Side-chain changes in a minibinder for a bifunctional adenosylcobalamin biosynthesis protein

The starting design is a 94-residue helical minibinder that rests its second helix against a bifunctional adenosylcobalamin biosynthesis protein from Psychromonas. All structures here are computed, and every effect on binding is a prediction drawn from them.

Target sequence: MVQLFIGGVRSGKSDAAEDLLLELTKNNALKPAYIATSIAFGEETIERIKLHQQNRELRFGQPITTHELNYQTLDLLSVLKSLDKPDNIVLIECLSTWVGWYLSLENTLQENLAIMAEQQTALLAFLKDAKCHVIIVTGEVGCGLIGETPLQRRYADQLGKLNQKVAAISEQVYLLTAGLKQQLK

Starting binder sequence: GKTQAQLMLEEAEELKEQAKTDASIMLPLARLKFLFFVFALNNEEEDPDEIEEIYRAINRLWREAIRELSEENYEKYRALREKYGDEFFGDDDQ

Predicted starting complex, target first:
Amino acid sequence: MVQLFIGGVRSGKSDAAEDLLLELTKNNALKPAYIATSIAFGEETIERIKLHQQNRELRFGQPITTHELNYQTLDLLSVLKSLDKPDNIVLIECLSTWVGWYLSLENTLQENLAIMAEQQTALLAFLKDAKCHVIIVTGEVGCGLIGETPLQRRYADQLGKLNQKVAAISEQVYLLTAGLKQQLK
Amino acid sequence: GKTQAQLMLEEAEELKEQAKTDASIMLPLARLKFLFFVFALNNEEEDPDEIEEIYRAINRLWREAIRELSEENYEKYRALREKYGDEFFGDDDQ
């Protein structure tokens, strides 16, 4: 079961997805896991990761398995495959950063796009056959945000295309606007 | 402690200083500028006014880094643009 949460900056999309994670975990006796994608620089990032973990545990009232991923490891698919069990529920936050990782690699843009397309194909294949429950957070880019640079515009295009493909295979899709949740699918 | 935006600004300042003597550093600096944009679009916790201020500062550091390149290093920077494409460096850097 795959559910997608889409929203802009400060839309409430992360809070809404976390509320569903908590609800489904408690109501179905599932084992929750959190996959956070981050852009991490320097040793002080370790302390910030610990703070984020503590804040999530306070919200959930219990420890929650957390996988902190970044552009250096690029291991979303391997982590997802390790969690693919019927009793697991996984929150992915977020596809927006994940797309940004691949566009930021120190290769040509064409090489980066090819690597990203391979990873997106693998993600979509995983989601179609997933035994675990999956909740996904992503950024909305279709409602008028225009990047200042060509790379930023490429990012918006690529994220929008990924969002369409993920939404097509999701059982439910929610749009967050100003903290209000609208079911699209 | 320092915010994530402040840490990214410090990294940009360090890369700018390194770029003075190694033009290849212009690539990771350009990538950091892009990564900050991705961070800003997805950040729901840090002060949006500070994020905007730091974004402007990183763009200033980028322009300063280009202006401070020696003639030799500017030629190396042009080679990087040819190899990786203008999209990573922006149209205004021509």

From that helix, Phe34, Leu35, Phe37 and Val38 cover a largely nonpolar target surface that includes Ile39, Gly100, Leu151 and Tyr155. The binder's first helix lies against target Phe41, the loop after its second helix meets target Arg10 and Lys13, and its fourth helix and tail reach target Glu106, Asn107 and Leu151. This design is the initial running best.

The first candidate, F88R, is predicted to bind better and becomes the running best. In the binder's tail, Phe88 lies against target Leu151, whereas arginine hydrogen-bonds to the backbone of target Ser104, Leu105 and Asn107, where a helix gives way to a loop. Helix ends often expose carbonyl oxygens, which probably suit arginine's hydrogen-bond donors. Binder Arg31 also gains a salt bridge with target Glu106.

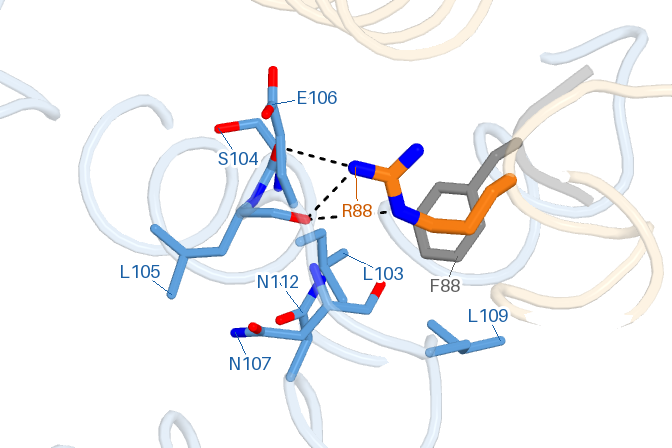
F88R near target Ser104, Leu105 and Asn107, with the old side chain in gray, the new one in orange and target residues in blue. Only one of the repeated predictions is pictured each time, with dashes for its possible hydrogen bonds; a bond that most other predictions lack is treated as absent in the text.

D86E is expected to leave affinity about the same and is not kept. Neither acid makes lasting contact with the target from this loop position, so the extra methylene has little to act on.

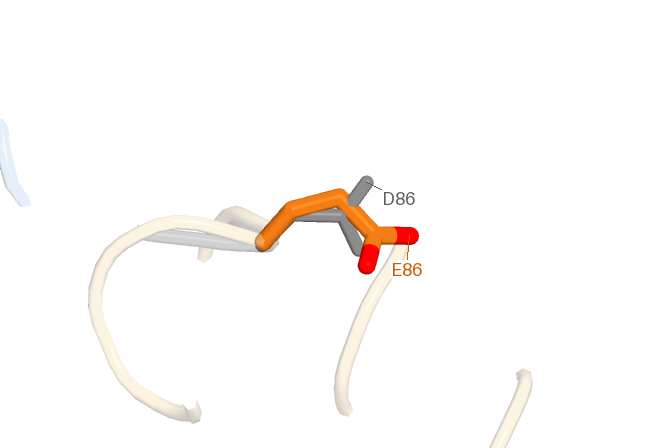
D86E, with no target residue near enough to be drawn.

With F37Y, predicted binding is again essentially unchanged, and phenylalanine stays. On the second helix, Phe37 touches target Leu145, Gly147 and Gln152, while tyrosine retains only Gln152. The position seems to tolerate another aromatic ring, though the hydroxyl finds no hydrogen-bond partner on the target.

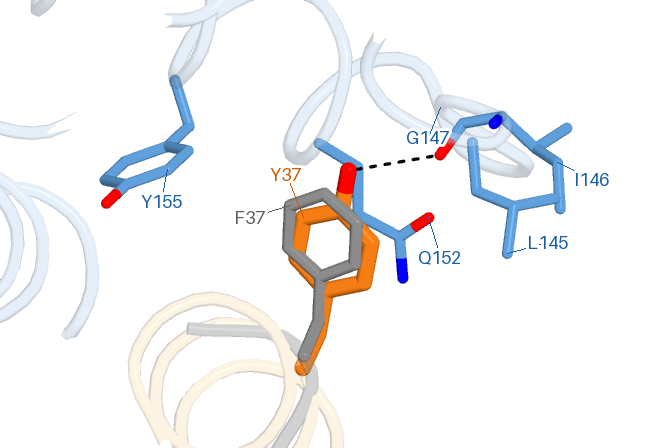
F37Y beside target Leu145, Gly147, Gln152 and Tyr155.

The pair E11K/L41V is expected to enhance affinity, and both changes are carried forward. On the first helix, Lys11 leans against target Phe41 just as glutamate does. On the second, Leu41 contacts target Leu145 and Tyr155, which the smaller valine only grazes. Binder Arg31 trades its salt bridge for a hydrogen bond to target Ser104. These contacts do not readily explain the gain, and neither change can be credited alone.

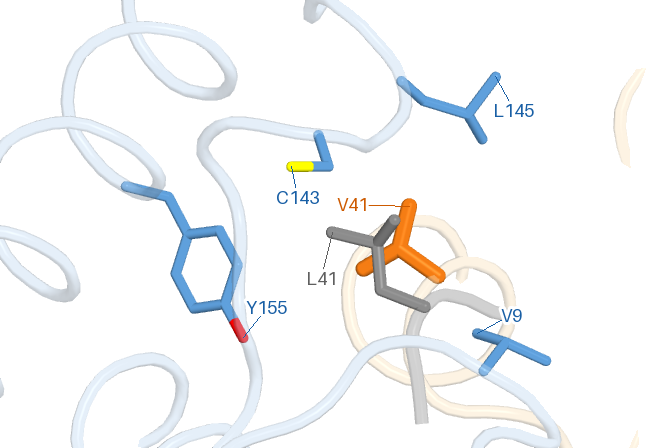
L41V among target Val9, Cys143, Leu145 and Tyr155.

Y84Q is predicted to bind far worse and is discarded. Tyr84, on the fourth helix, rests against Glu106 and Asn107 in a target loop, which glutamine hardly reaches. Binder Leu27 also loses contact with target Glu106. A broad, rigid ring probably supports this loop in a way that a flexible amide cannot.

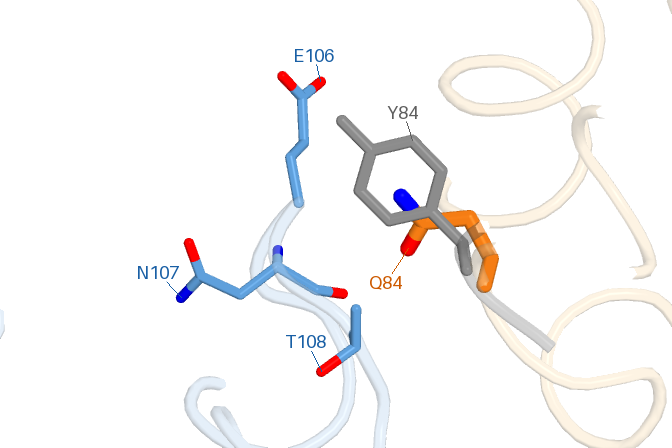
Y84Q next to target Glu106, Asn107 and Thr108.

L35K is expected to reduce affinity, so the running best stands. From the second helix, Leu35 contacts target Ile39, Tyr71 and Ser104, but lysine keeps only Ser104. The binder's first helix also loses contacts with target Ile39, Phe41 and Glu44. The likely cost is a charge placed in a greasy patch, with no salt bridge to compensate.

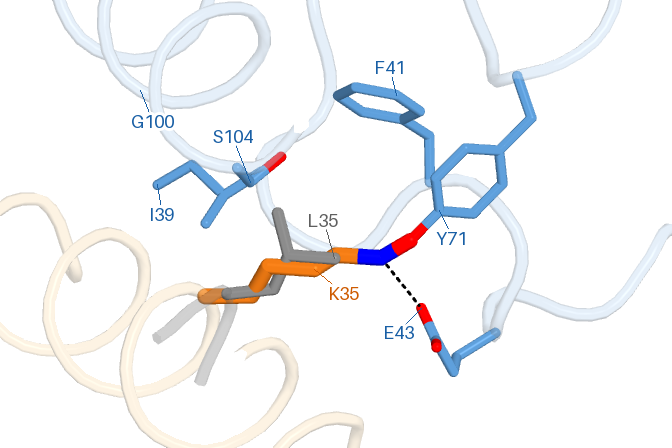
L35K amid target Ile39, Phe41, Tyr71 and Ser104.

For G90S, the prediction is no appreciable change, and glycine is retained. Serine gives the tail a contact with target Thr149 that glycine lacks, and binder Asp93 forms a salt bridge with target Arg153. Such contacts may be worth little at a mobile chain end.

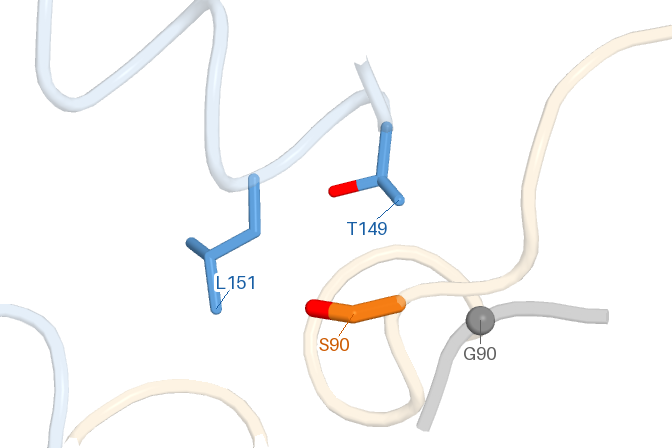
G90S near target Thr149 and Leu151.

K33R is predicted to bind better and joins the running best. Lys33, on the second helix, has no persistent partner on the target, but arginine forms a salt bridge with target Glu148. Since both are positive, the advantage probably comes from arginine's reach and its flat guanidinium group, which pairs well with a carboxylate. Binder Val41 also settles against target Val141 and Tyr155, although binder Tyr55 loses a hydrogen bond to target Glu148.

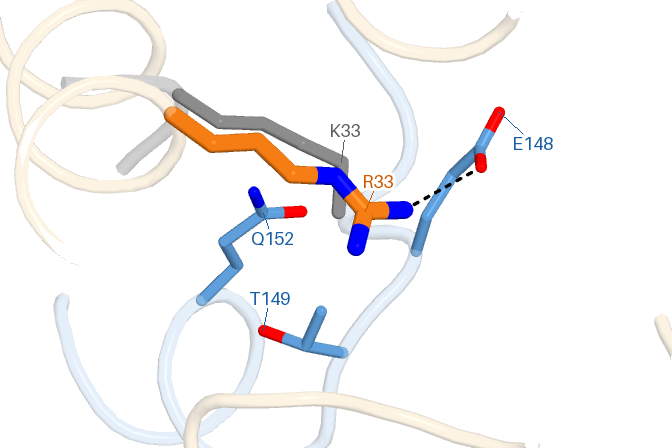
K33R facing target Glu148, Thr149 and Gln152.

Lower affinity is expected for Q4F, which is set aside. At the start of the first helix, Gln4 touches target Ala40 and hydrogen-bonds to target Thr45 and the backbone of target Phe41. Phenylalanine lies against target Ile39, Phe41 and Arg48, but its ring cannot make those bonds. The new surface contact apparently fails to repay their loss.

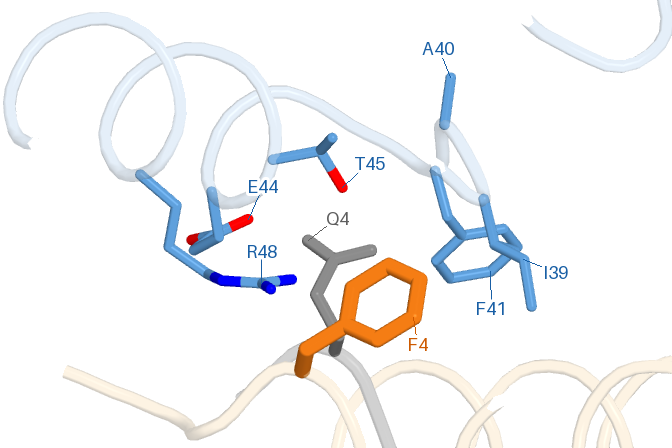
Q4F beside target Ile39, Ala40, Phe41, Thr45 and Arg48.

The candidate P28Q/Y55A is predicted to bind worse, and neither change is kept. Proline and glutamine alike only brush target Glu106 from position 28 of the second helix. Tyr55, on the third helix, contacts target Leu145 and hydrogen-bonds to target Gln152 and the backbone of target Ile146 and Glu148. Alanine loses all of this, and binder Arg33 loses its salt bridge. Removing the tyrosine is a plausible cause, but its effect cannot be separated from that of replacing the proline.

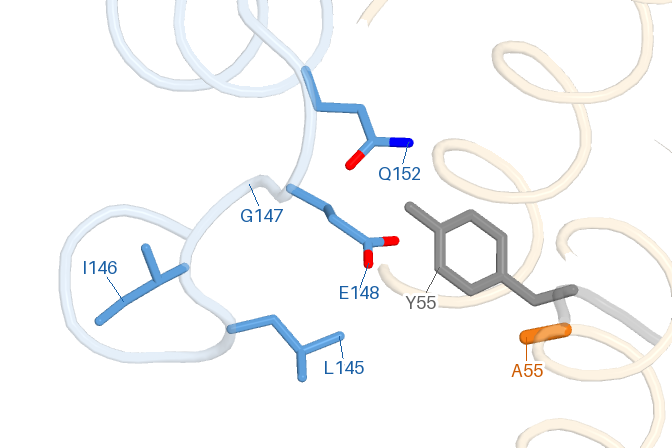
Y55A opposite target Leu145, Ile146, Glu148 and Gln152.

R33T is expected to reduce affinity, so arginine remains. Short, uncharged threonine gives up the salt bridge to target Glu148 and makes only glancing contact with target Gln152. Together with the lysine comparison, this suggests that the position benefits from a side chain that actually pairs with the glutamate.

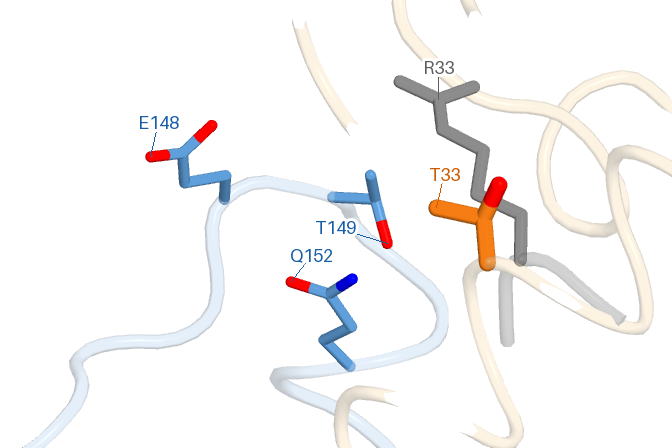
R33T near target Glu148, Thr149 and Gln152.

E87D makes little difference to predicted affinity and is not adopted. In the tail, both acids touch target Leu109 and Pro150 and form a backbone-to-backbone hydrogen bond with target Leu151. That bond does not require a long side chain, which may explain the tolerance.

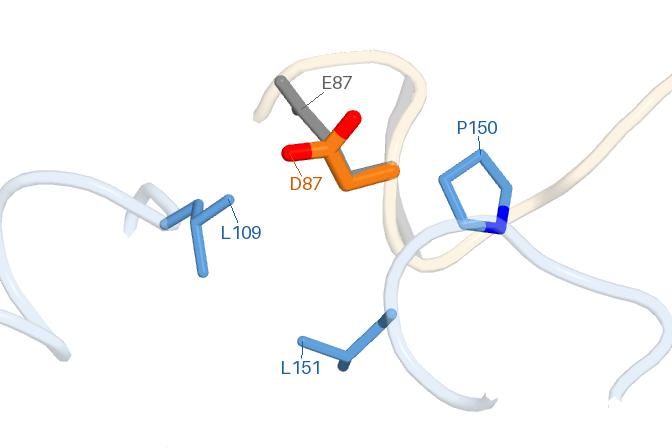
E87D alongside target Leu109, Pro150 and Leu151.

Y84T is expected to reduce affinity sharply and is dropped. Threonine loses the tyrosine's contacts with target Glu106 and Asn107, merely skimming target Thr108 and Leu109, and binder Arg88 loses its hydrogen bond to the backbone of target Ser104. Neither an amide nor a small hydroxyl-bearing side chain replaces tyrosine, which points to the ring as the important feature.

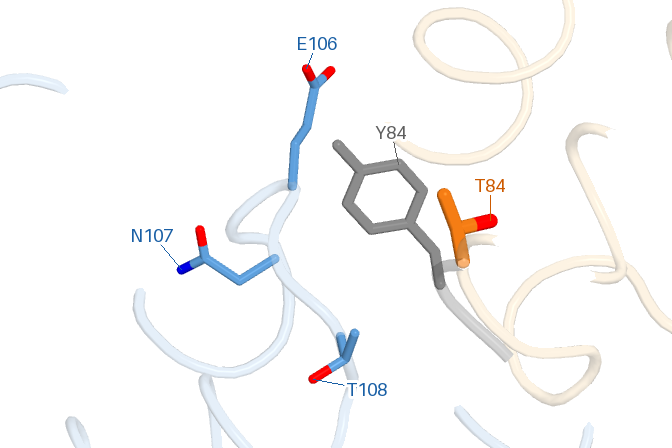
Y84T next to target Glu106, Asn107 and Thr108.

P28N is predicted to bind worse, leaving the running best in place. Asparagine adds a hydrogen bond to target Glu106, which proline scarcely touches, so the contacts do not explain the loss. Proline may help shape the early part of the second helix. The result also cautions against blaming Y55A alone for the outcome of P28Q/Y55A.

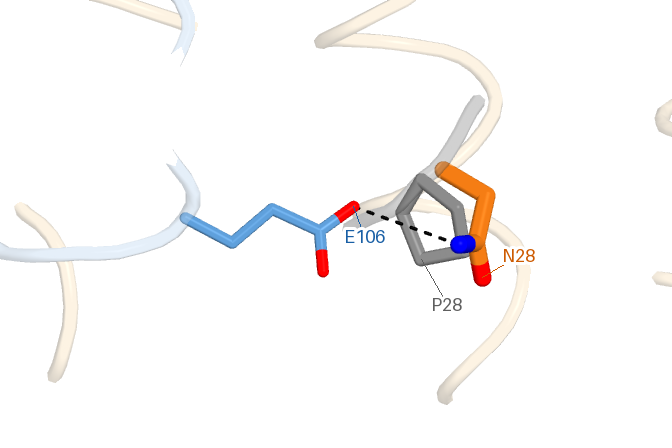
P28N beside target Glu106.

Worse binding is also predicted for F37S, which is not retained. In the running best, Phe37 spans target Leu145, Gly147, Gln152 and Tyr155, while serine touches only Gln152. The salt bridge from binder Arg33 disappears too, as does the contact of binder Val41 with target Tyr155. Because tyrosine also sheds contacts here without a clear penalty, aromatic bulk, perhaps supporting neighbouring side chains, seems more important than any single contact.

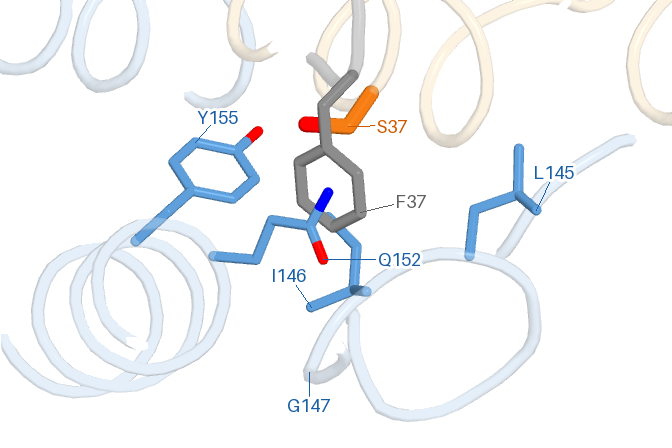
F37S beside target Leu145, Gly147, Gln152 and Tyr155.

The best design overall carries E11K/K33R/L41V/F88R. It is predicted to bind far better than the starting design, and its interface is modelled with confidence.

Final binder sequence: GKTQAQLMLEKAEELKEQAKTDASIMLPLARLRFLFFVFAVNNEEEDPDEIEEIYRAINRLWREAIRELSEENYEKYRALREKYGDERFGDDDQ

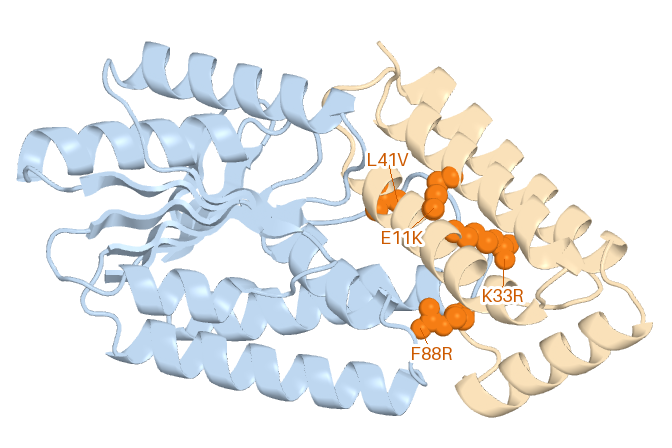
The whole final complex, with the target in pale blue, the binder in pale orange and side chains that differ from the start as orange spheres.

The predictions favor a binder with a nonpolar centre on its second helix: leucine at 35 against target Ile39 and Tyr71, and an aromatic ring at 37 near target Gln152. Phe34 and Val38 complete this centre in the models, though neither is varied. Tyrosine at binder position 84, against target Glu106 and Asn107, appears especially important.

Around the centre, the predictions favor well-placed polar groups: arginine at 88 for the backbone of target Ser104, Leu105 and Asn107, arginine at 33 for target Glu148, and glutamine at 4 for target Thr45 and the Phe41 backbone. Lys11 and Val41 are supported only as a pair, and the case for Tyr55 rests on its contacts and a combined change. Conservative changes at binder positions 86, 87 and 90 are expected to matter little. The changes to avoid, on these predictions, are removing the ring at 84 or 37, putting lysine at 35, shortening 33 to threonine, trading the hydrogen bonds at 4 for a phenyl ring, and replacing Pro28 with asparagine.